# Shaping a minibinder against a sugar ABC transporter

We begin with a three-helix minibinder and its target, a Pseudomonadota sugar ABC transporter, or possibly one domain of it.

Target: MGELFIWTDVDPAHDTDFNRWYDREHMAERAAIPGFAWSRRYRAASGPRPYLALYRTASLGVFESAAYQRAFGQQTEWSLTNFGRMRDTLRRVMAVSPLAGAGMGSALGLLPLGSIDAAGKAAALADGALRIDGVLALRVLTPDPALSTPLPSEDRATRVLEPVLLVDATSQAAAGEALRMLAQRLDVAASRACVFQLLWDLHADELHPAAAVAPQP

Starting binder: MILKLLKMAYKLLKKMNIDPEEKEKLKKKIKEIEKEYEKSGKMSKEEEEKLYFKLVKIFRELFF

Computed backbone of the complex, before any changes:
């Protein structure tokens, strides 16, 4: 399984239109690509980047498919405008390693792990994290180096391709508790942990074949 | 249709908030593809498709 990981800030003068564009057009455009299973949007309570979008794919091979490549040739003017408003964006194409549990909650915890070694140790801690009330599921995302080429806006000198741990939870408090325990046990920086509220999700099988209409000027 | 993608590519590059030196590098890559398309007076569907994907790969790093 693959997962596209888009973590970004946006020009604050255009926050409303960014969300309108994402919600009315962009989520569906991505979920409609053959091999995509679902799109999910999150907003952080605090931190350097308030917006996270996650897209589940059947495999990493989807990101090399002709269908995925052609989607870049079909951007609307609205998409081009909002791409230009995004700031400090991290784009990673990730291999998915489910660790424990199942389901999606109203909150998501994110913990950058720093190393593959820390990602390996996280599997042994997952069942313990599930015992925290409100924690539903844990997974590790590992960036594929060939598919996660740097964005032109990224500082290549400080760029890190590192695994991240994700915690699905029923509340931000539960996600935060899990992240704090895991950061301590894995000896990774808890200050890098982020907690998000789920905004909404869209599954590919919810899309109607006749419904794709781009906004008109 | 590679001409539509070229036009879109220049528009996006103009809108991007990235280092001017990086913009110039990307602009040069786009122009090389444009020149290759223009110098072919008769381009097969296969050749045009290869240029299309070449241009798409330049922008894979810019799109989400």
């Amino acid at each position: 399984m693959g997962e596209l990981f888009i973590w970004t800030d946006v020009d604050p003068a255009h926050d409303t239109d960014f969300n309108r564009w994402y919600d009315r057009e962009h989520m569906a455009e991505r979920a409609a690509i053959p091999g995509f299973a679902w799109s999910r949007r999150y907003r952080a309570a605090s931190g350097p980047r308030p917006y996270l979008a996650l897209y589940r794919t059947a495999s990493l091979g989807v990101f090399e498919s002709a269908a995925y490549q052609r989607a870049f040739g079909q951007q609307t003017e609205w998409s081009l405008t909002n791409f230009g408003r995004m700031r400090d964006t991290l784009r990673r194409v990730m291999a998915v390693s489910p660790l424990a549990g199942a389901g999606m909650g109203s909150a998501l915890g994110l913990l950058p792990l720093g190393s593959i070694d820390a990602a390996g140790k996280a599997a042994a801690l997952a069942d313990g994290a599930l015992r925290i009330d409100g924690v539903l599921a844990l997974r590790v995302l590992t960036p594929d180096p060939a598919l996660s080429t740097p964005l032109p806006s990224e500082d290549r000198a400080t760029r890190v391709l590192e695994p991240v741990l994700l915690v699905d939870a029923t509340s931000q408090a539960a996600a935060g508790e899990a992240l704090r325990m895991l950061a301590q046990r894995l000896d990774v920086a808890a200050s890098r942990a982020c907690v998000f509220q789920l905004l909404w999700d869209l599954h590919a099988d919810e899309l109607h074949p006749a419904a794709a209409v781009a906004p008109q000027p | 249709m590679i001409l539509k993608l070229l036009k879109m590519a220049y528009k996006l590059l103009k809108k991007m908030n990235i280092d001017p030196e990086e913009k110039e590098k990307l602009k040069k890559k786009i122009k090389e593809i444009e020149k290759e398309y223009e110098k072919s007076g008769k381009m097969s569907k296969e050749e045009e498709e290869k240029l299309y994907f070449k241009l798409v790969k330049i922008f894979r790093e810019l799109f989400f």

The binder's first helix lay against target L80 and F83, and its third along target A66 to F72. Its last residue, F64, nestled among target I6, F83, M86 and T89. Every structure and outcome here came from computation, not experiment.

## Step 1

We first tried E49->D + E61->L, in helix 3. E49 formed a salt bridge with target R70, while E61 grazed the target's T149 to P152 loop. The predicted verdict was a gain, and both mutations were kept.

D49 preserved the bridge, and L61 settled against target T149, P150 and L151. Leucine probably suited this largely nonpolar loop better than a charge did.

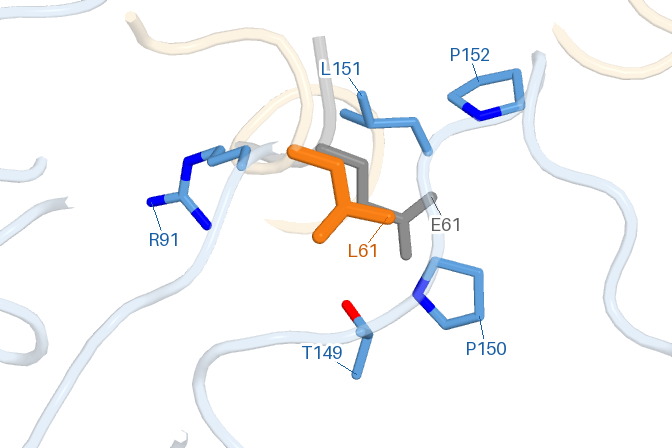
E61->L beside target T149 to P152, with the old side chain gray, the new one orange and target residues blue. These views use one predicted model apiece and draw its polar contacts as dashes; the text follows the consensus of the predictions, so the two can differ.

## Step 2

Next came M8->D + Y52->D + F53->L + F64->Q. M8 touched target L80, Y52 target R70, F53 target A66 and Q69, and F64 the pocket around target F83. The modelled interface was far worse than the running best's, and we discarded it.

No reliable binding pose emerged. Shedding so much hydrophobic surface was a plausible cause, though no single mutation could be blamed.

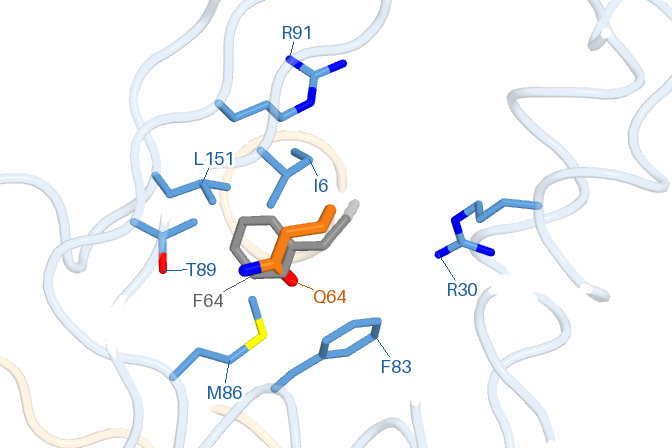
F64->Q among target I6, F83, M86 and T89.

## Step 3

In E22->P + F59->M + F63->Q, helix 2's E22 had touched target P152, F59 target F72, and the tail's F63 target R30, Y68, A71 and F72. The result was predicted to be a better binder and became the running best.

P22 and M59 made only faint contact, but Q63 hydrogen-bonded to target Q75 and the backbone of F72. Those bonds may have outweighed the lost aromatic contacts and D49's vanished salt bridge.

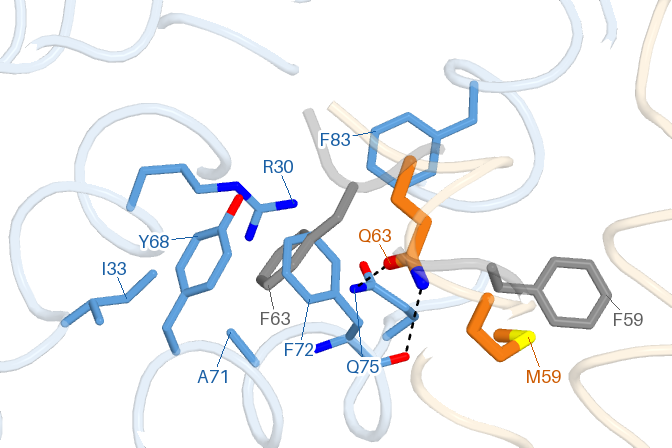
F63->Q and F59->M near target Y68, F72 and Q75.

## Step 4

F53->H + L62->W changed helix 3, where F53 rested on target Q69 and R70 and L62 brushed target F83 and P152. The computed verdict was a large loss, so neither stayed.

H53 hydrogen-bonded to target Q69 but left R70, W62 added no contact, and Q63 lost its bond to the target's F72 backbone. One new polar bond apparently could not compensate.

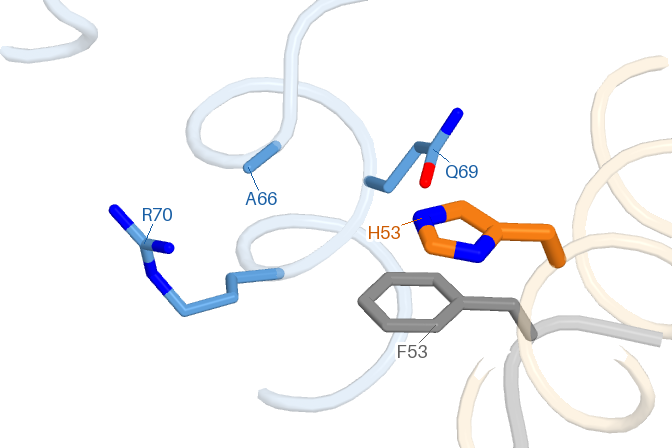
F53->H beside target A66, Q69 and R70.

## Step 5

K11->R + L12->F took us to helix 1. K11 paired with target E77, and L12 lay on target L80 and F83. The predicted interface fell far below the running best's, and we dropped the pair.

The model found no dependable pose. Charge and hydrophobicity were conserved, so the extra bulk may have been the trouble.

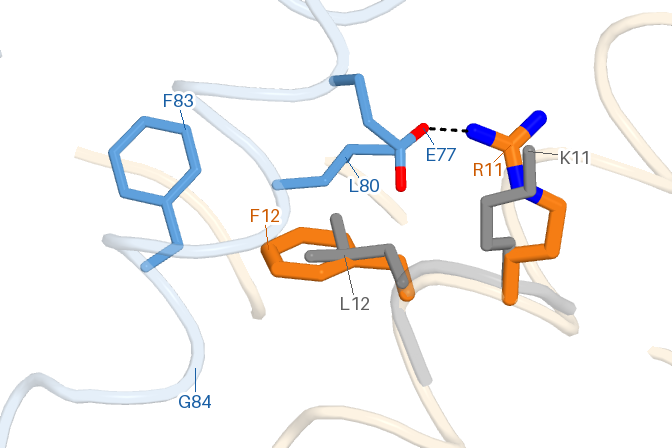
L12->F and K11->R near target E77, L80 and F83.

## Step 6

With L12->N + L26->V, we again replaced the leucine on target L80 and F83, along with helix 2's contact to target P152. This was predicted to make a poorer binder and was set aside.

V26 still reached target P152, but N12 lost F83. A short polar side chain probably covered that hydrophobic patch less well.

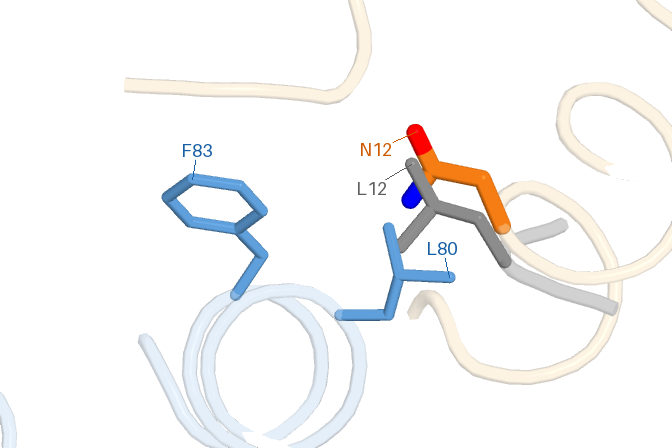
L12->N beside target L80 and F83.

## Step 7

L51->F + V56->T involved two helix 3 residues: L51 had no lasting target contact, and V56 leaned on target Q69. The modelled verdict was a gain, and both went forward.

F51 stayed off the target, while T56 met target F72. Binder Y52 picked up packing and a hydrogen bond at target R70, and binder F53 reached A66, suggesting a better-seated helix.

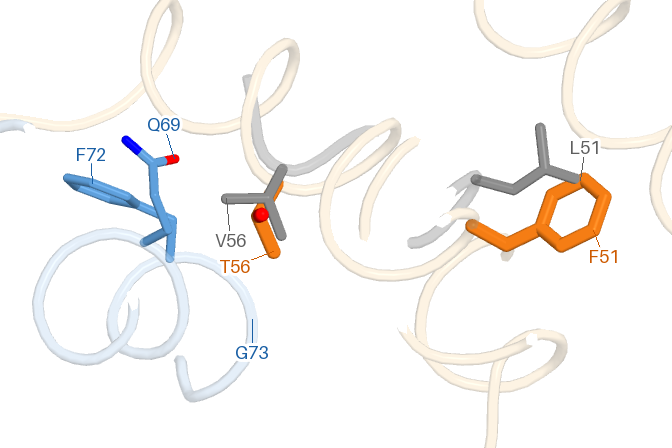
V56->T and L51->F, with target Q69, F72 and G73.

## Step 8

Then came T56->N + R60->S. Both old residues touched target F72, and R60 also sat near the like-charged target R91. The computed interface was much worse than the running best's, so we kept neither.

N56 left target F72 to hydrogen-bond with Q69's backbone, and binder Y52 lost its bond to R70. S60 removed the charge pairing, but disturbed packing seemingly mattered more.

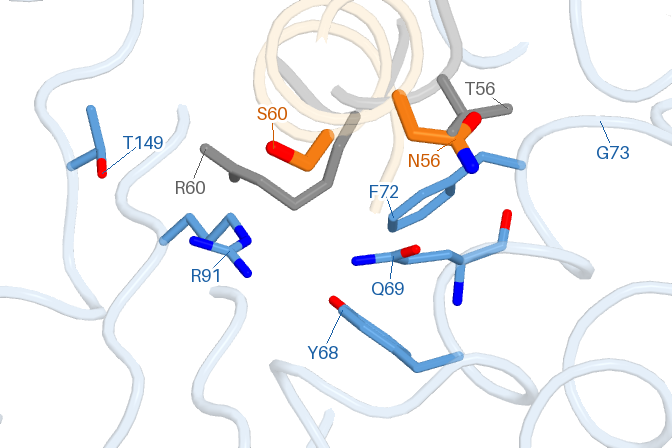
R60->S and T56->N near target Q69, F72 and R91.

## Step 9

L12->R + K15->Q altered helix 1's contacts with target L80, F83 and T81. We obtained a far poorer predicted binder and left it behind.

No convincing pose remained. Arginine would put charge on a hydrophobic patch, although losing the lysine may also have hurt.

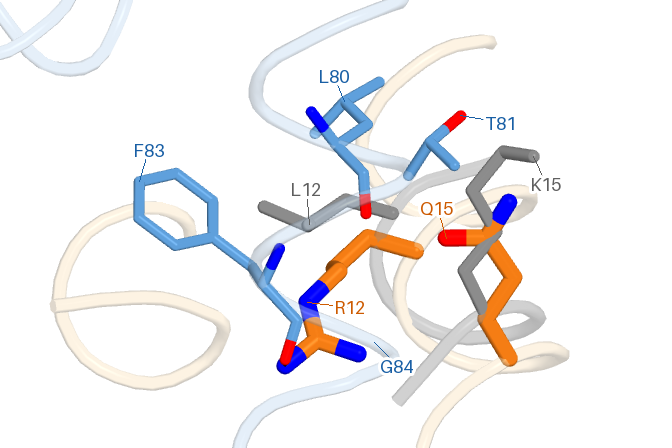
L12->R and K15->Q beside target L80, T81 and F83.

## Step 10

In L5->Y + N17->Q, helix 1's L5 had rested on target G73, and the loop residue N17 on target R87. The predicted verdict was a heavy loss, and the running best stood.

The binder could not be placed reliably. Glycine lets a helix approach closely, perhaps leaving too little room for tyrosine.

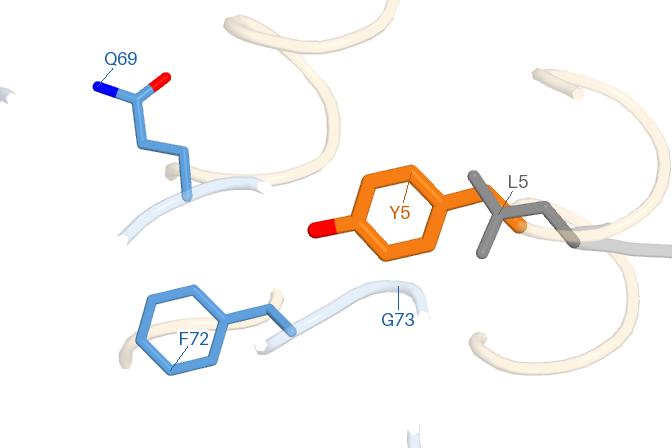
L5->Y near target Q69, F72 and G73.

## Step 11

Now consider M16->A + P22->E + L26->I + M43->L. The loop residue M16 touched target F83, P22 grazed target P152, L26 lay against it, and M43 had no regular partner. The modelled interface beat the running best's, so all four were adopted, restoring the original E22.

I26 held target P152, E22 only brushed it, and A16 gave up F83. The contacts did not explain this improvement.

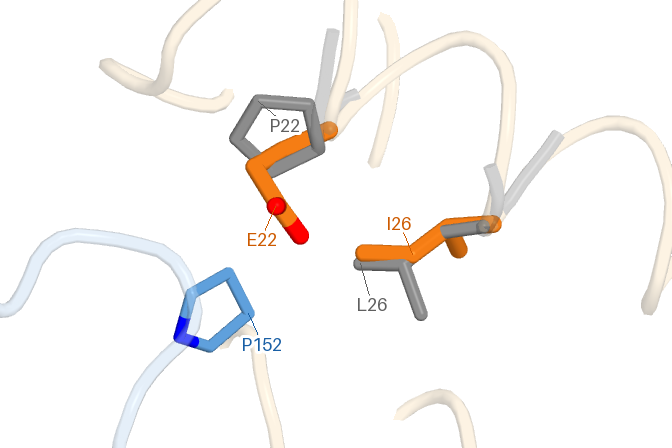
L26->I and P22->E beside target P152.

## Step 12

M1->D + T56->V + R60->P changed the first residue, which was off the interface, and two contacts with target F72. The prediction was a much poorer binder, which we rejected.

V56 kept target F72, whereas P60 moved to T149 and L151, and binder Q63 lost its bond to F72's backbone. Proline may have distorted helix 3, since valine had served in earlier designs.

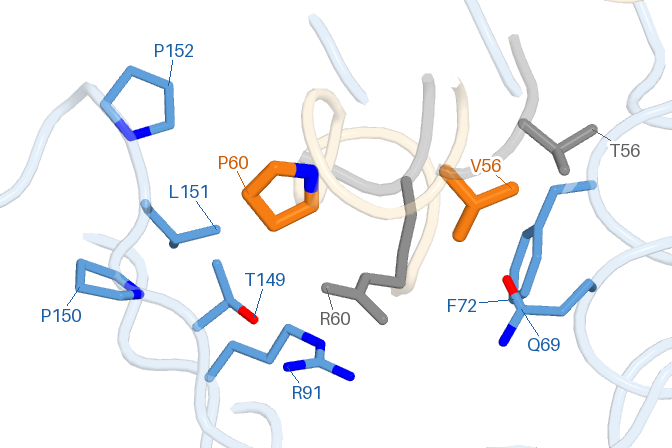
R60->P and T56->V near target F72, T149 and L151.

## Step 13

For K15->D + K57->Y, K15 had lain on target L80 and hydrogen-bonded to T81, while helix 3's K57 skimmed target Q69. The computed verdict was a large loss, and the pair was dropped.

No trustworthy pose appeared. Aspartate plausibly lacked lysine's reach and brought negative charge toward target E77.

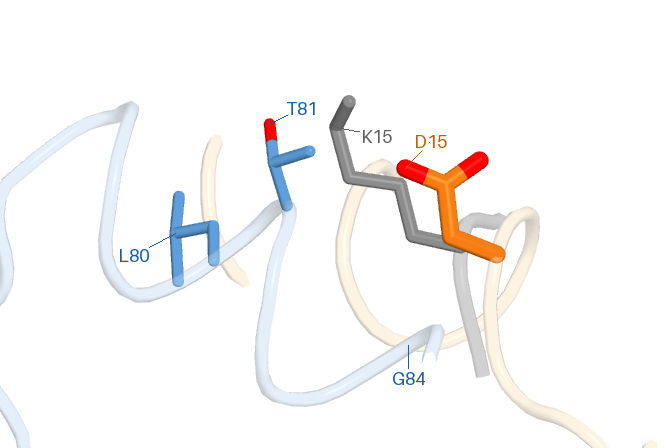
K15->D beside target L80, T81 and G84.

## Step 14

D19->S + K45->E changed a loop residue and a helix 3 residue, neither in steady contact with the target. The predicted interface roughly equalled the running best's, which we retained.

Neither replacement engaged the target, probably explaining the tolerance for altered charge.

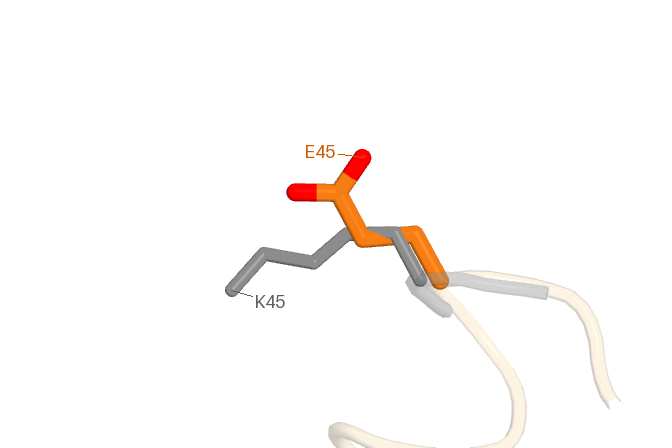
K45->E, with no target residue close enough to draw.

## Step 15

S40->A + L55->V also involved a loop and helix 3, at positions without lasting target partners. Predicted binding was essentially unchanged, so the running best remained.

Both stayed off the interface. Binder K15 lost its packing on target T81 and binder Y52 its bond to R70, apparently at little cost.

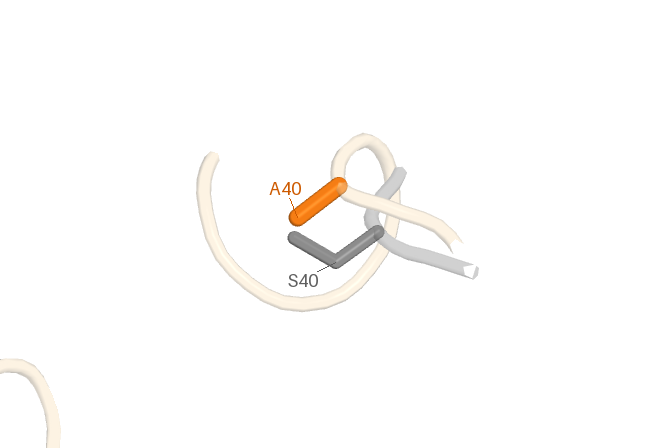
S40->A, with no target residue close enough to draw.

## Step 16

In N17->F + M59->Y + L61->Y, N17 had touched target R87, M59 had grazed target F72 and G73, and L61 had rested on target P152. The modelled verdict was a large loss, and none was kept.

No credible pose survived. Three new aromatic rings may have crowded the interface.

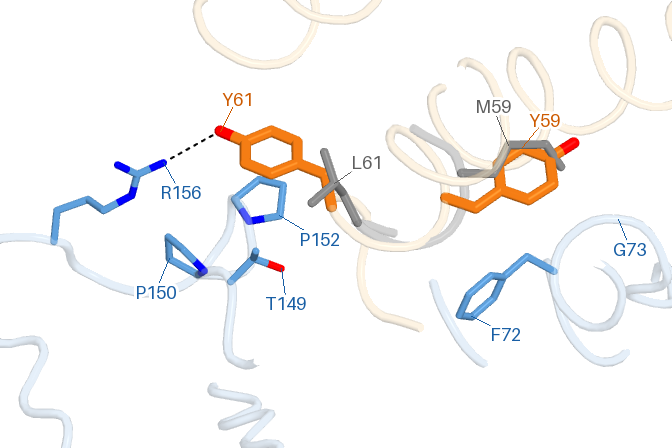
L61->Y and M59->Y near target F72, G73 and P152.

## What this target wants

The best design came from step 11 and was predicted to bind far better than the start, in a confidently modelled pose. It carried M16->A + L26->I + M43->L + E49->D + L51->F + V56->T + F59->M + E61->L + F63->Q.

Final binder: MILKLLKMAYKLLKKANIDPEEKEKIKKKIKEIEKEYEKSGKLSKEEEDKFYFKLTKIMRLLQF

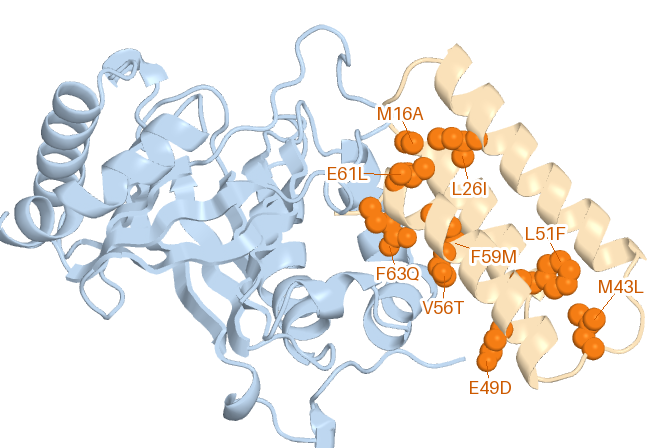
The final complex, with the target pale blue, the binder pale orange and changed side chains as orange spheres.

Because mutations came in groups, individual preferences remained inferences. On helix 1, the predictions favored flexible hydrophobic side chains: L5 and M8 at target G73, and L12 on target L80 and F83. Beside them, binder K11 and K15 reached target E77 and T81.

On helix 3, they favored aromatic Y52 and F53 against target A66 to R70, with compact T56 and long R60 at target F72. Aliphatic I26 and L61 covered target P152. In the tail, Q63 supplied hydrogen bonds at target F72 and Q75, while aromatic F64 filled the pocket around target F83.

The predictions argued against polar or bulkier replacements for binder L12, aspartate at 15, proline at 60, and added rings at close contacts such as 5 and 61. Above all, they favored preserving hydrophobic packing, with hydrogen bonds placed alongside it.